# Editing a minibinder against a head decoration protein

The target is the head decoration protein from Pseudomonadota.

Target sequence: MAAITADRNTPIRAAEDFEYPVDAGKKIYAGALVVVDTVDNLAKPAVTATTGRCVGVAQALADNSAGADGDVTVKVRRGCFLFKNSAAGDLVDLGDVGLDCYIVDDQTVAKTNGTNTRSVAGKVRDVDADGVWVEI

Starting binder: SLYAYLRDRLMAAFRREYAGVFSEEELNAIDAYFRDGADLSPVGANFSEEQIRIFRELKAEMNEARRAA

Modelled complex:
């Protein structure tokens, strides 16, 4: 392996839409927060776990509940999305704007990493009565 | 079902072969993952590189079992 020694035409694409193979036995609803799990490199609905890498929001139902790994793919979109807020010490507020927030489940985010139990969802961009606007 | 039978046989063989590599807690989590769709966390977060490789081999066998069923 070596560094380049001449100019390179690096391919380019839009950074909004991506498609990932879905874990065997999983069902990912449209609108769900999606992770790719570092243990097996498969897409899963976001849950409280430390091995999830947030990849965006599912654009359509991806139902692999009866399939093997990758029999179904999920199309995800990156962007700024509204999720449910948590409560009490995990409530995201305007003081958190610009900081990471953390995955609780596939529709809910939290202020803290839950004492190292949660994966990052994305950056907090705004908070209102309806929830947390998260840039992924 | 045929998949459930094959899955359970594969898991039993896996427990016997890899009892020296995975703890009982880790084996139980892997079993629940295949049986019930349970999340591997927290045990999966702590898998070594070798454990990840072995787990992915088991996933490949389970995928074959799902397709055969």
């Amino acid at each position: 392996m070596a560094a380049i020694t001449a100019d390179r035409n690096t391919p380019i694409r839009a950074a909004e839409d991506f498609e990932y193979p879905v874990d065997a036995g999983k069902k990912i609803y449209a609108g769900a927060l999606v992770v790719v799990d570092t243990v097996d490199n498969l897409a899963k609905p976001a849950v409280t776990a430390t091995t999830g890498r947030c990849v965006g929001v599912a654009q359509a139902l991806a139902d692999n509940s009866a399939g093997a790994d990758g029999d179904v793919t999920v199309k995800v979109r990156r962007g700024c999305f509204l999720f449910k807020n948590s409560a009490a010490g995990d409530l995201v507020d305007l003081g958190d704007v610009g900081l990471d927030c953390y995955i609780v489940d596939d529709q809910t985010v939290a202020k803290t990493n839950g004492t190292n139990t949660r994966s990052v969802a994305g950056k907090v961009r705004d908070v209102d009565a309806d929830g947390v606007w998260v840039e992924i | 079902s045929l998949y459930a039978y094959l899955r359970d046989r594969l898991m039993a063989a896996f427990r016997r072969e890899y009892a020296g590599v995975f703890s009982e807690e880790e084996l139980n989590a892997i079993d629940a993952y295949f049986r019930d769709g349970a999340d591997l966390s927290p045990v999966g977060a702590n898998f070594s590189e070798e454990q990840i490789r072995i787990f992915r081999e088991l996933k490949a066998e389970m995928n074959e079992a799902r397709r055969a069923a």

All structures and outcomes here are computed predictions, not measurements.

## The binder's loop and helix 3

Q: Leu40, in the binder's loop, grazes target Val39. Is my colleague right that Leu40Val is predicted to bind more poorly than the starting design?

A: Yes, much more poorly, so the starting design remains the running best. The variant has no reliable bound structure, and so light a contact does not explain the drop.

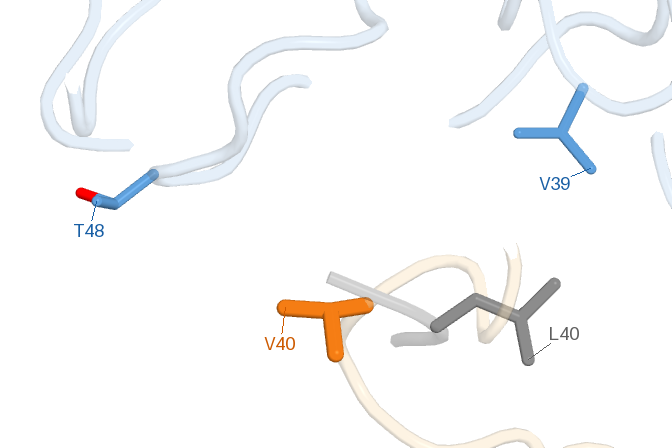
Leu40Val overlaid on the earlier pose, with the old side chain gray, the new one orange, and target Val39 and Thr48 blue. Each close-up shows one of several predicted models, with close polar atoms joined by dashes; a bond that most other predictions lack is treated as absent in the text.

Q: Arg56, on binder helix 3, hydrogen-bonds to the backbone of target Thr38 and Val39. If the running best acquires Arg56Ala, which way does predicted binding move?

A: Downward, most likely. The variant cannot be placed with confidence. Alanine may be too short to offer anything in exchange for those bonds.

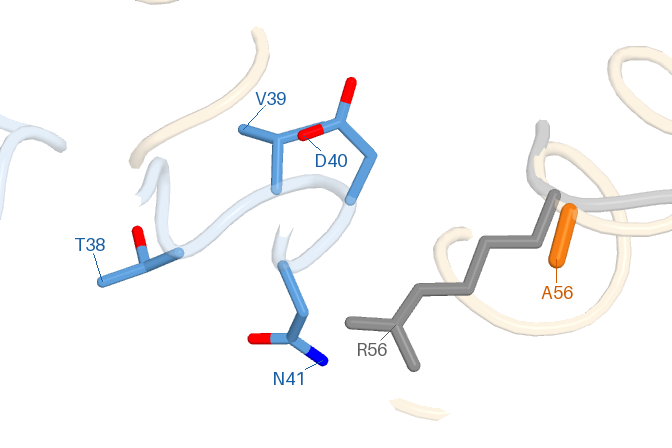
Arg56Ala beside target Thr38, Val39 and Asp40.

Q: Binder Asp39 lies near the like-charged target Asp37, and binder Lys59 forms salt bridges with target Asp23, Asp40 and Asp69. Good or bad for predicted binding: Asp39Gly and Lys59Gln, with Leu40Tyr and Arg56Lys beside target Val39?

A: Very bad. No dependable complex emerges. Removing the positive charge among the aspartates is a plausible cause, but the edits cannot be judged separately.

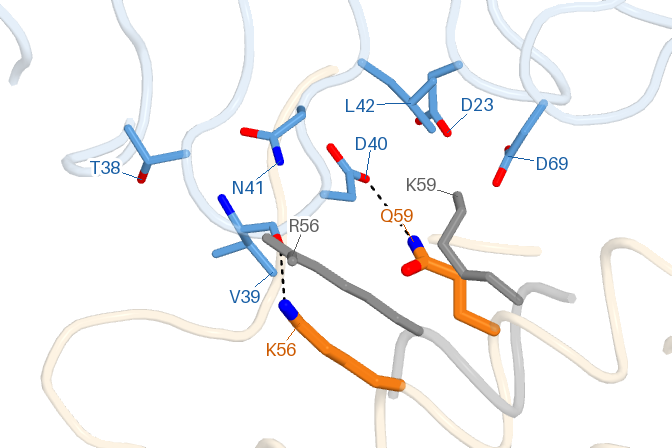
Lys59Gln and Arg56Lys near target Asp23, Val39, Asp40 and Asp69.

## Helix 3 and the target's acidic loops

Q: Lys59Arg keeps the binder's positive charge beside target Asp23, Asp40 and Asp69. A colleague expects weaker binding. Does the prediction agree?

A: Yes, and the predicted loss is large, with no trustworthy pose. Charge alone seems insufficient: arginine's broad, flat tip may not fit where lysine's compact amino group does.

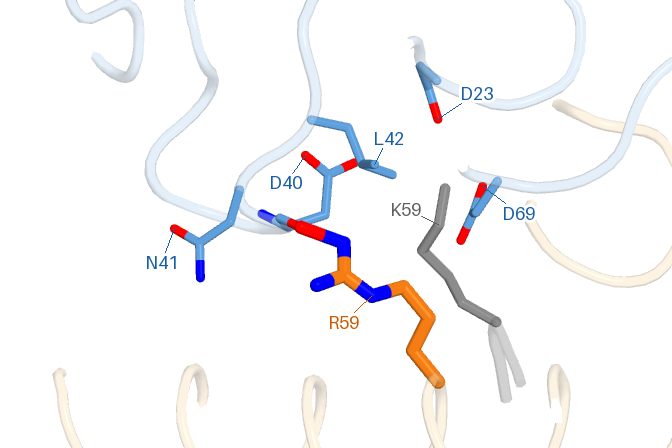
Lys59Arg among target Asp23, Asp40 and Asp69.

Q: Binder Asn63 rests against target Ala68 and Asp69, hydrogen-bonding to the latter's backbone and side chain. Where would Asn63His take predicted binding?

A: Far downward. The new contacts are uncertain, but a bulkier ring probably cannot reproduce the hydrogen bonds of the small amide.

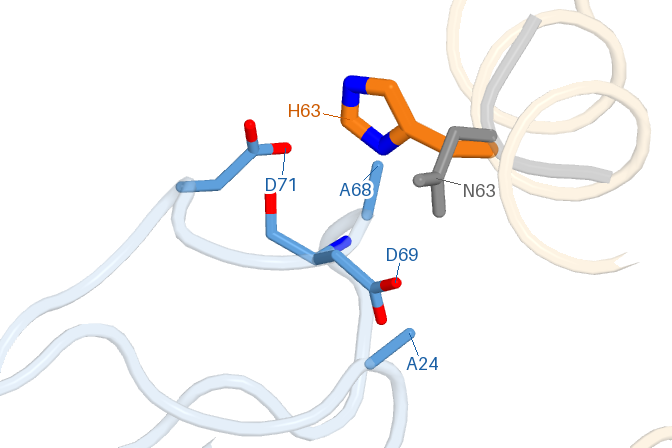
Asn63His overlaid on the earlier pose near target Ala68 and Asp69.

Q: Binder Arg66 lies against target Ala24 and Ala68 and hydrogen-bonds to the backbone of target Gly67. Is Arg66Tyr good or bad for modelled binding?

A: Bad, by a wide margin, and the binder finds no convincing position. A rigid ring may be unable to follow arginine's flexible path to that backbone.

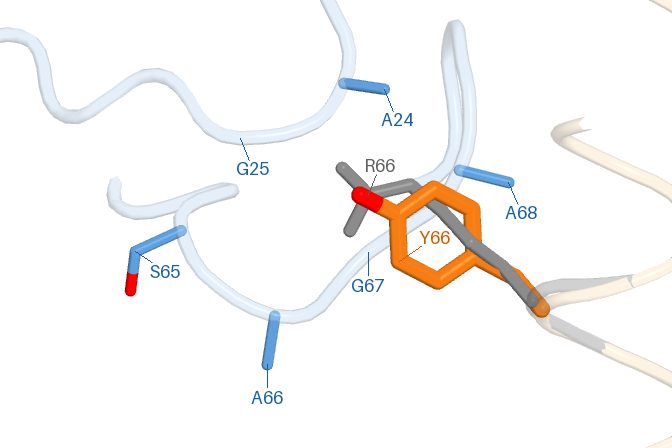
Arg66Tyr overlaid on the earlier pose near target Ala24, Gly67 and Ala68.

Q: Binder Arg67 touches target Ala68 and forms a salt bridge with target Asp71. A variant combines Arg67Glu with Leu40Asp, Lys59Arg and Arg66Ser, at the contacts described above. Is my colleague right to expect poorer binding?

A: Yes, predicted binding is far poorer, with no reliable pose. Lys59Arg is damaging even alone, and the acidic target surface may also repel the added carboxylates.

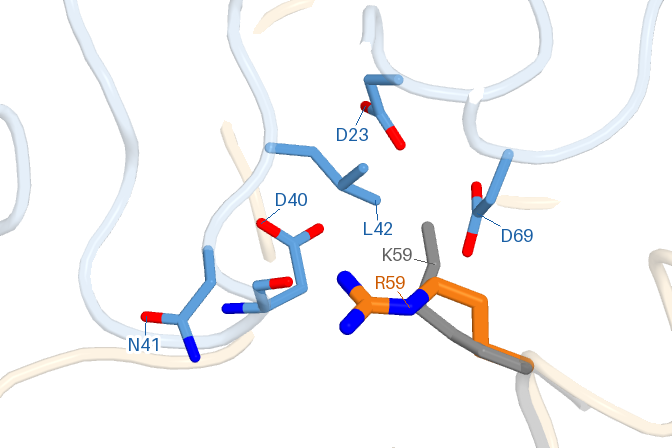
Lys59Arg from this variant, overlaid on the earlier pose near target Asp23, Asp40 and Asp69.

Q: Suppose the running best acquires only Arg67Trp, beside target Ala68 and Asp71. Which way does computed binding move?

A: Steeply downward, leaving the complex uncertain. Tryptophan offers a broad surface but no charge, which suggests that the pairing with target Asp71 matters.

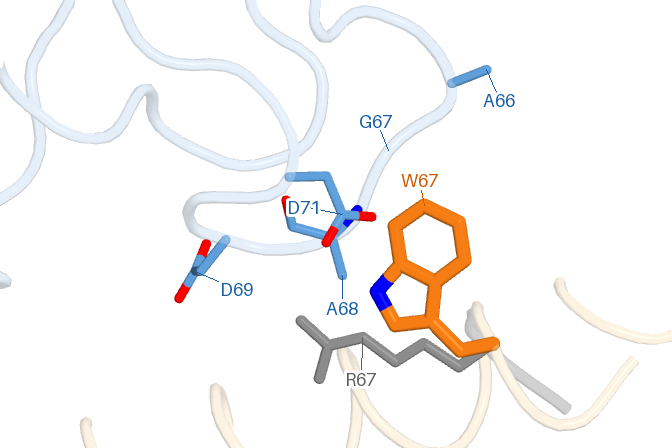
Arg67Trp overlaid on the earlier pose near target Ala68 and Asp71.

## Around target Val39

Q: On binder helix 3, Ile52 brushes target Val39, Phe55 presses against it, Arg56 bonds to its backbone, and Lys59 meets the target's aspartates. Good or bad for predicted binding: Ile52Leu, Phe55Met, Arg56Gln and Lys59Leu?

A: Very bad. There is no credible pose to inspect. Leucine cannot form the salt bridges of Lys59, which is a likely cause, though the other edits may contribute.

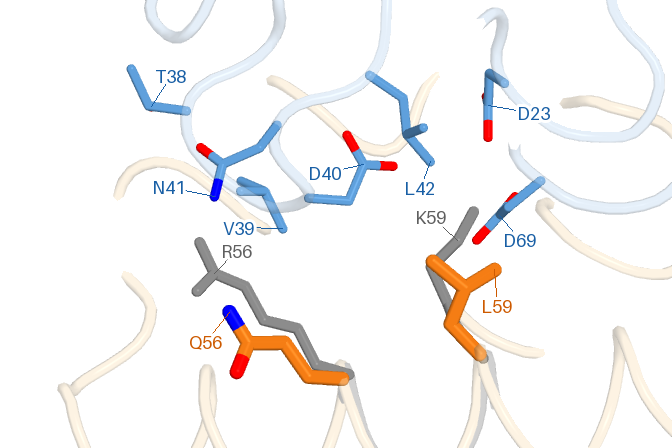
Lys59Leu and Arg56Gln overlaid on the earlier pose near target Asp23, Val39, Asp40 and Asp69.

Q: Asp31, on binder helix 2, has no steady target contact, while binder Leu40, Ile52 and Arg56 all border target Val39. My colleague thinks Asp31Glu, Leu40Val, Ile52Leu and Arg56Leu together weaken predicted binding. Is that true?

A: No, this variant is predicted to bind more strongly, and it becomes the running best. Binder Leu52 packs against target Val39 and binder Leu56 against target Asp40. The binder's Val40 still only grazes the target, and its Glu31 makes no steady contact. Binder Ser41 trades contact with target Ala49 for a hydrogen bond to target Asp37, and binder Arg67 gains one to the backbone of target Asp69.

The leucines may fit this target loop more snugly, but no single edit can be credited. Leu40Val, harmful alone, is carried forward too, so its effect seems to depend on context.

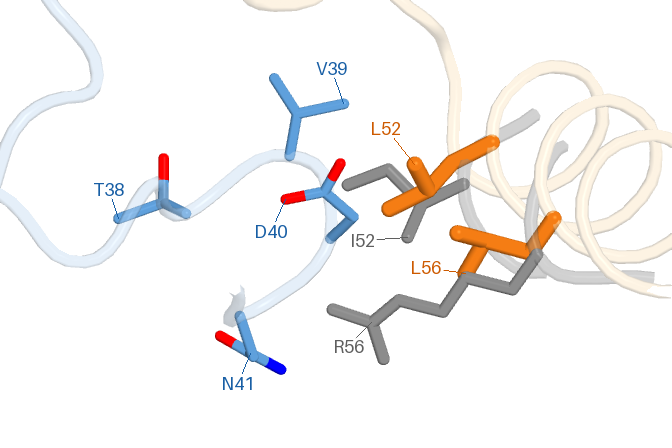
Arg56Leu and Ile52Leu beside target Val39 and Asp40.

## The loop and the ends of helix 3

Q: In the binder's loop, Ala38 skims target Lys26, Asp39 sits near target Asp37, and Gly44 skims target Val39. Where does predicted binding go with Ala38Ile, Asp39Pro and Gly44Leu, plus Arg67Tyr at the salt bridge to target Asp71?

A: Far downward, with no settled pose. Losing the arginine's charge could be responsible, as could distorting the loop.

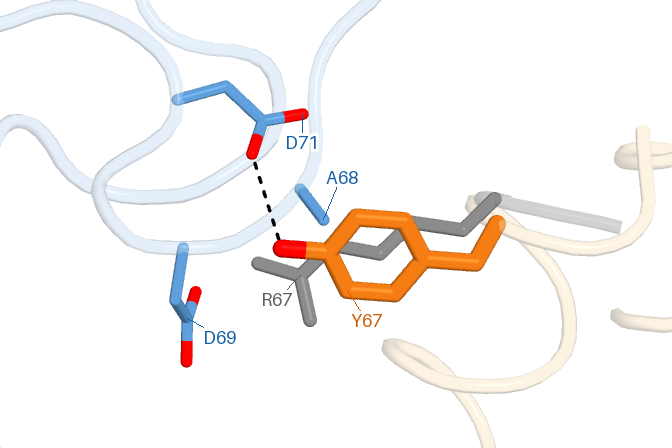
Arg67Tyr near target Ala68, Asp69 and Asp71.

Q: Binder Arg67 now contacts target Ala68, Asp69 and Asp71. Good or bad for predicted binding: Arg67Gly alone?

A: Very bad, and the binder's placement is unclear. Glycine removes the side chain and may fray the helix. Since bulky tryptophan also fares poorly, the lost salt bridge is a plausible common cause.

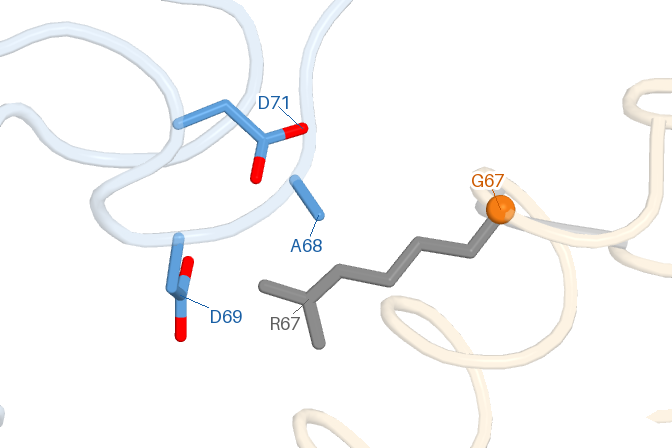
Arg67Gly near target Ala68, Asp69 and Asp71.

Q: Binder Leu52 sits against target Val39. Is Leu52Met expected to bind more poorly, as my colleague believes?

A: Yes, predicted binding weakens. Methionine still meets target Val39, but binder Ser41 loses a hydrogen bond to target Thr51. The more flexible side chain may shift how the binder sits.

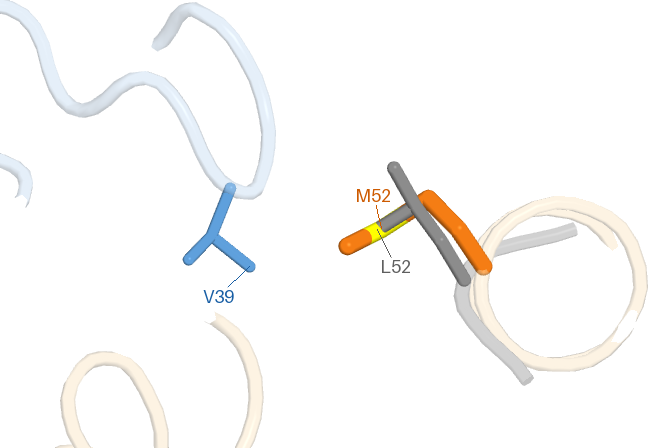
Leu52Met beside target Val39.

## The loop and the surrounding helices

Q: Gly37, in the binder's loop, lightly touches target Lys26. If the running best acquires Gly37Pro, which way does modelled binding move?

A: Upward, most likely, and the edit joins the running best. Binder Pro37 rests on target Gly25, and binder Val40 now nestles against target Lys26, Pro45 and Val47. Binder Asp39 is no longer close to the like-charged target Asp37, although binder Ser41 loses its hydrogen bonds to target Asp37 and Thr51. Proline restricts the backbone and may hold the loop in a shape that packs better.

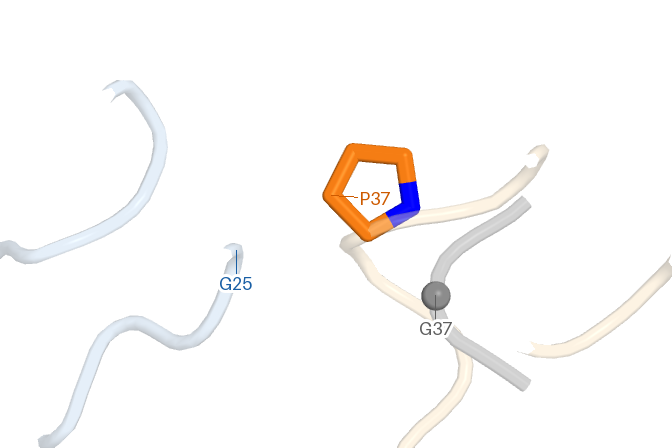
Gly37Pro beside target Gly25.

Q: Tyr33, on binder helix 2, hydrogen-bonds to target Asp23. Binder Pro37 meets target Gly25, binder Val43 grazes target Val39, and binder Arg66 lies on target Ala24 and Ala68. Good or bad for predicted binding: Tyr33Gln, Pro37Ala, Val43Lys and Arg66Gln?

A: Very bad, with no dependable structure. Giving up the proline or the arginine could explain this, in line with the single edits at those positions.

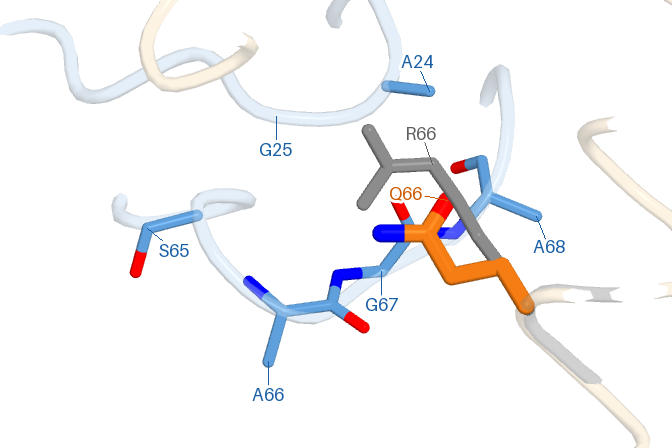
Arg66Gln overlaid on the earlier pose near target Ala24 and Ala68.

Q: Glu17, on binder helix 1, makes no lasting contact with the target. My colleague expects Glu17Arg to weaken binding. Is that so?

A: No, predicted binding strengthens, and this variant becomes the running best. Arg17 has no lasting contact either, so the contacts do not explain the gain. A more positive binder might suit the acidic site from a distance.

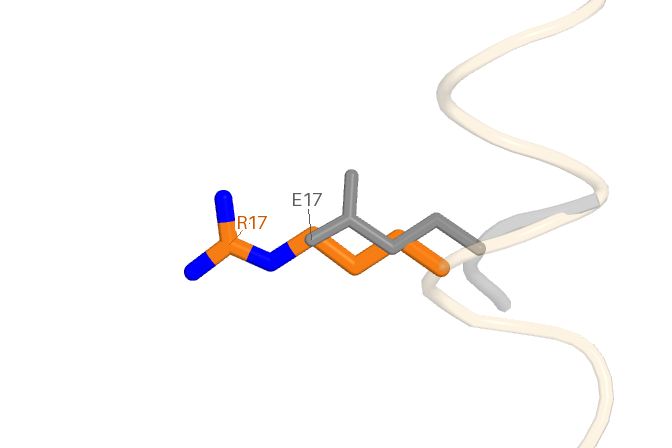
Glu17Arg, with no target residue near enough to draw.

Q: In the binder's loop, Ala38 brushes target Gly25, Val40 fits against target Lys26, Pro45 and Val47, and Pro42 rests on target Ala49. Where does predicted binding go with Ala38Tyr, Val40Tyr and Pro42Leu, plus Asn63Tyr at the hydrogen bonds to target Asp69?

A: Sharply downward, without a convincing pose. Larger side chains may crowd the loop, and tyrosine at 63 probably shares histidine's difficulty in replacing asparagine.

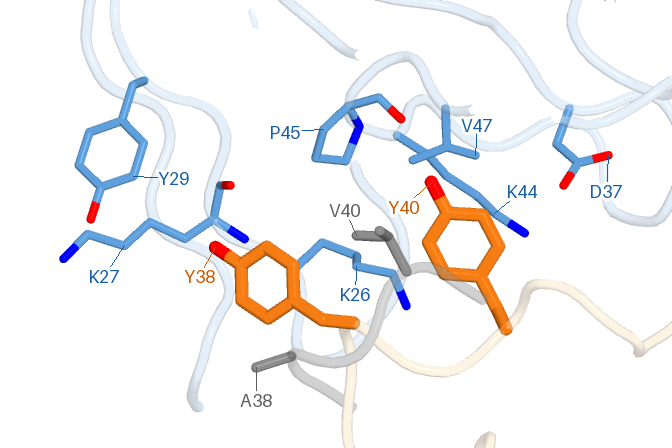
Val40Tyr and Ala38Tyr overlaid on the earlier pose near target Lys26, Pro45 and Val47.

Q: Binder Gly44 and Leu52 border target Val39, while binder Leu56 and the salt-bridging Lys59 lie against target Asp40. Good or bad for computed binding: Gly44Ala, Leu52Thr, Leu56Glu and Lys59Gln?

A: Very bad, and the new contacts cannot be assigned. The combination probably sacrifices nonpolar packing while making the binder more negative beside the target's aspartates.

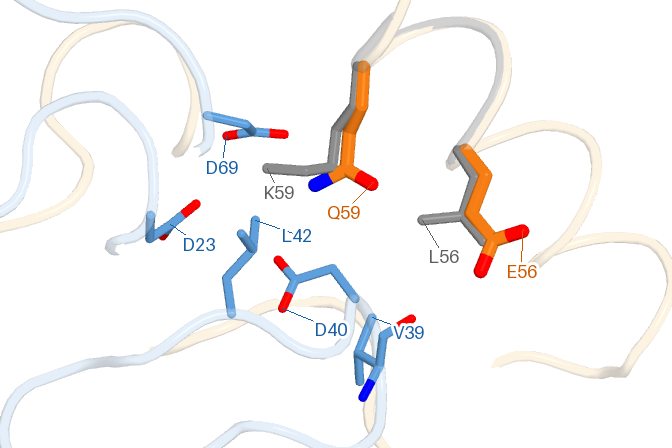
Lys59Gln and Leu56Glu overlaid on the earlier pose near target Asp23, Asp40 and Asp69.

Q: Binder Pro37 touches target Gly25 and makes a backbone hydrogen bond to target Lys26, which binder Asp39 grazes. Binder Leu56 and Lys59 meet target Asp40. Is my colleague right that Pro37Leu, Asp39Ala, Leu56Met and Lys59Tyr lower predicted binding?

A: Yes, greatly, and no reliable complex emerges. A looser loop and the loss of lysine's salt bridges are both plausible causes, though neither is isolated here.

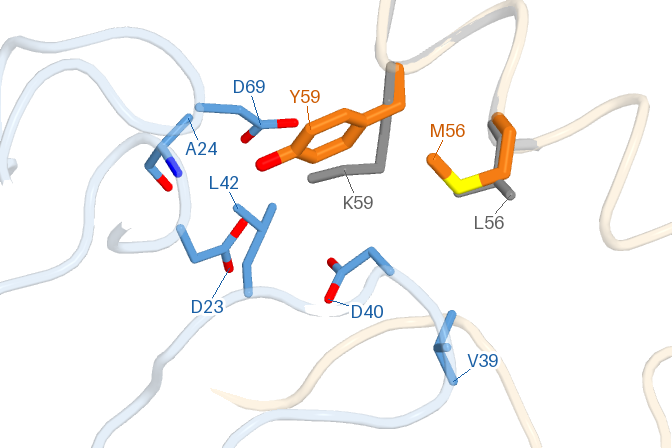
Lys59Tyr and Leu56Met overlaid on the earlier pose near target Asp23, Asp40 and Asp69.

## The whole interface

The best design overall carries Glu17Arg, Asp31Glu, Gly37Pro, Leu40Val, Ile52Leu and Arg56Leu. It is predicted to bind far better than the starting design, with a confidently modelled interface.

Final binder: SLYAYLRDRLMAAFRRRYAGVFSEEELNAIEAYFRDPADVSPVGANFSEEQLRIFLELKAEMNEARRAA

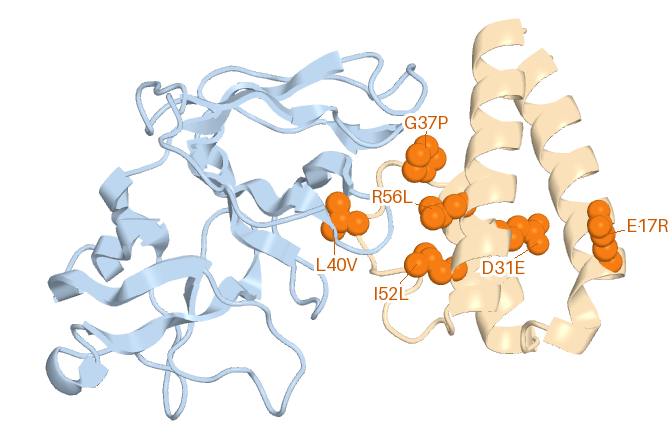
The final complex, with the target pale blue, the binder pale orange, and side chains that differ from the start as orange spheres.

The predictions favor a binder whose helix 3 meets the target's acidic loops with well-fitted charged and polar side chains. That means lysine at 59 for target Asp23, Asp40 and Asp69, asparagine at 63 for target Asp69, arginine at 66 along target Ala24 and Ala68, and arginine at 67 for target Asp71. Binder Tyr33 adds a hydrogen bond to target Asp23, though it is never edited alone.

Alongside these, the favored design uses nonpolar packing. Binder Leu52 and Phe55 cover target Val39, and binder Leu56 lies against target Asp40. In the binder's loop, compact Pro37, Val40 and Pro42 meet the target surface formed by Gly25, Lys26, Pro45, Val47 and Ala49. Arginine at binder position 17 is also favored, without a steady contact.

The predictions argue against replacing binder residues 59, 63, 66 or 67, even by a swap as mild as Lys59Arg, and against methionine at 52 or alanine at 56. Bulky loop residues and new negative charges facing the target's aspartates also look unfavorable, although that evidence comes only from combined edits.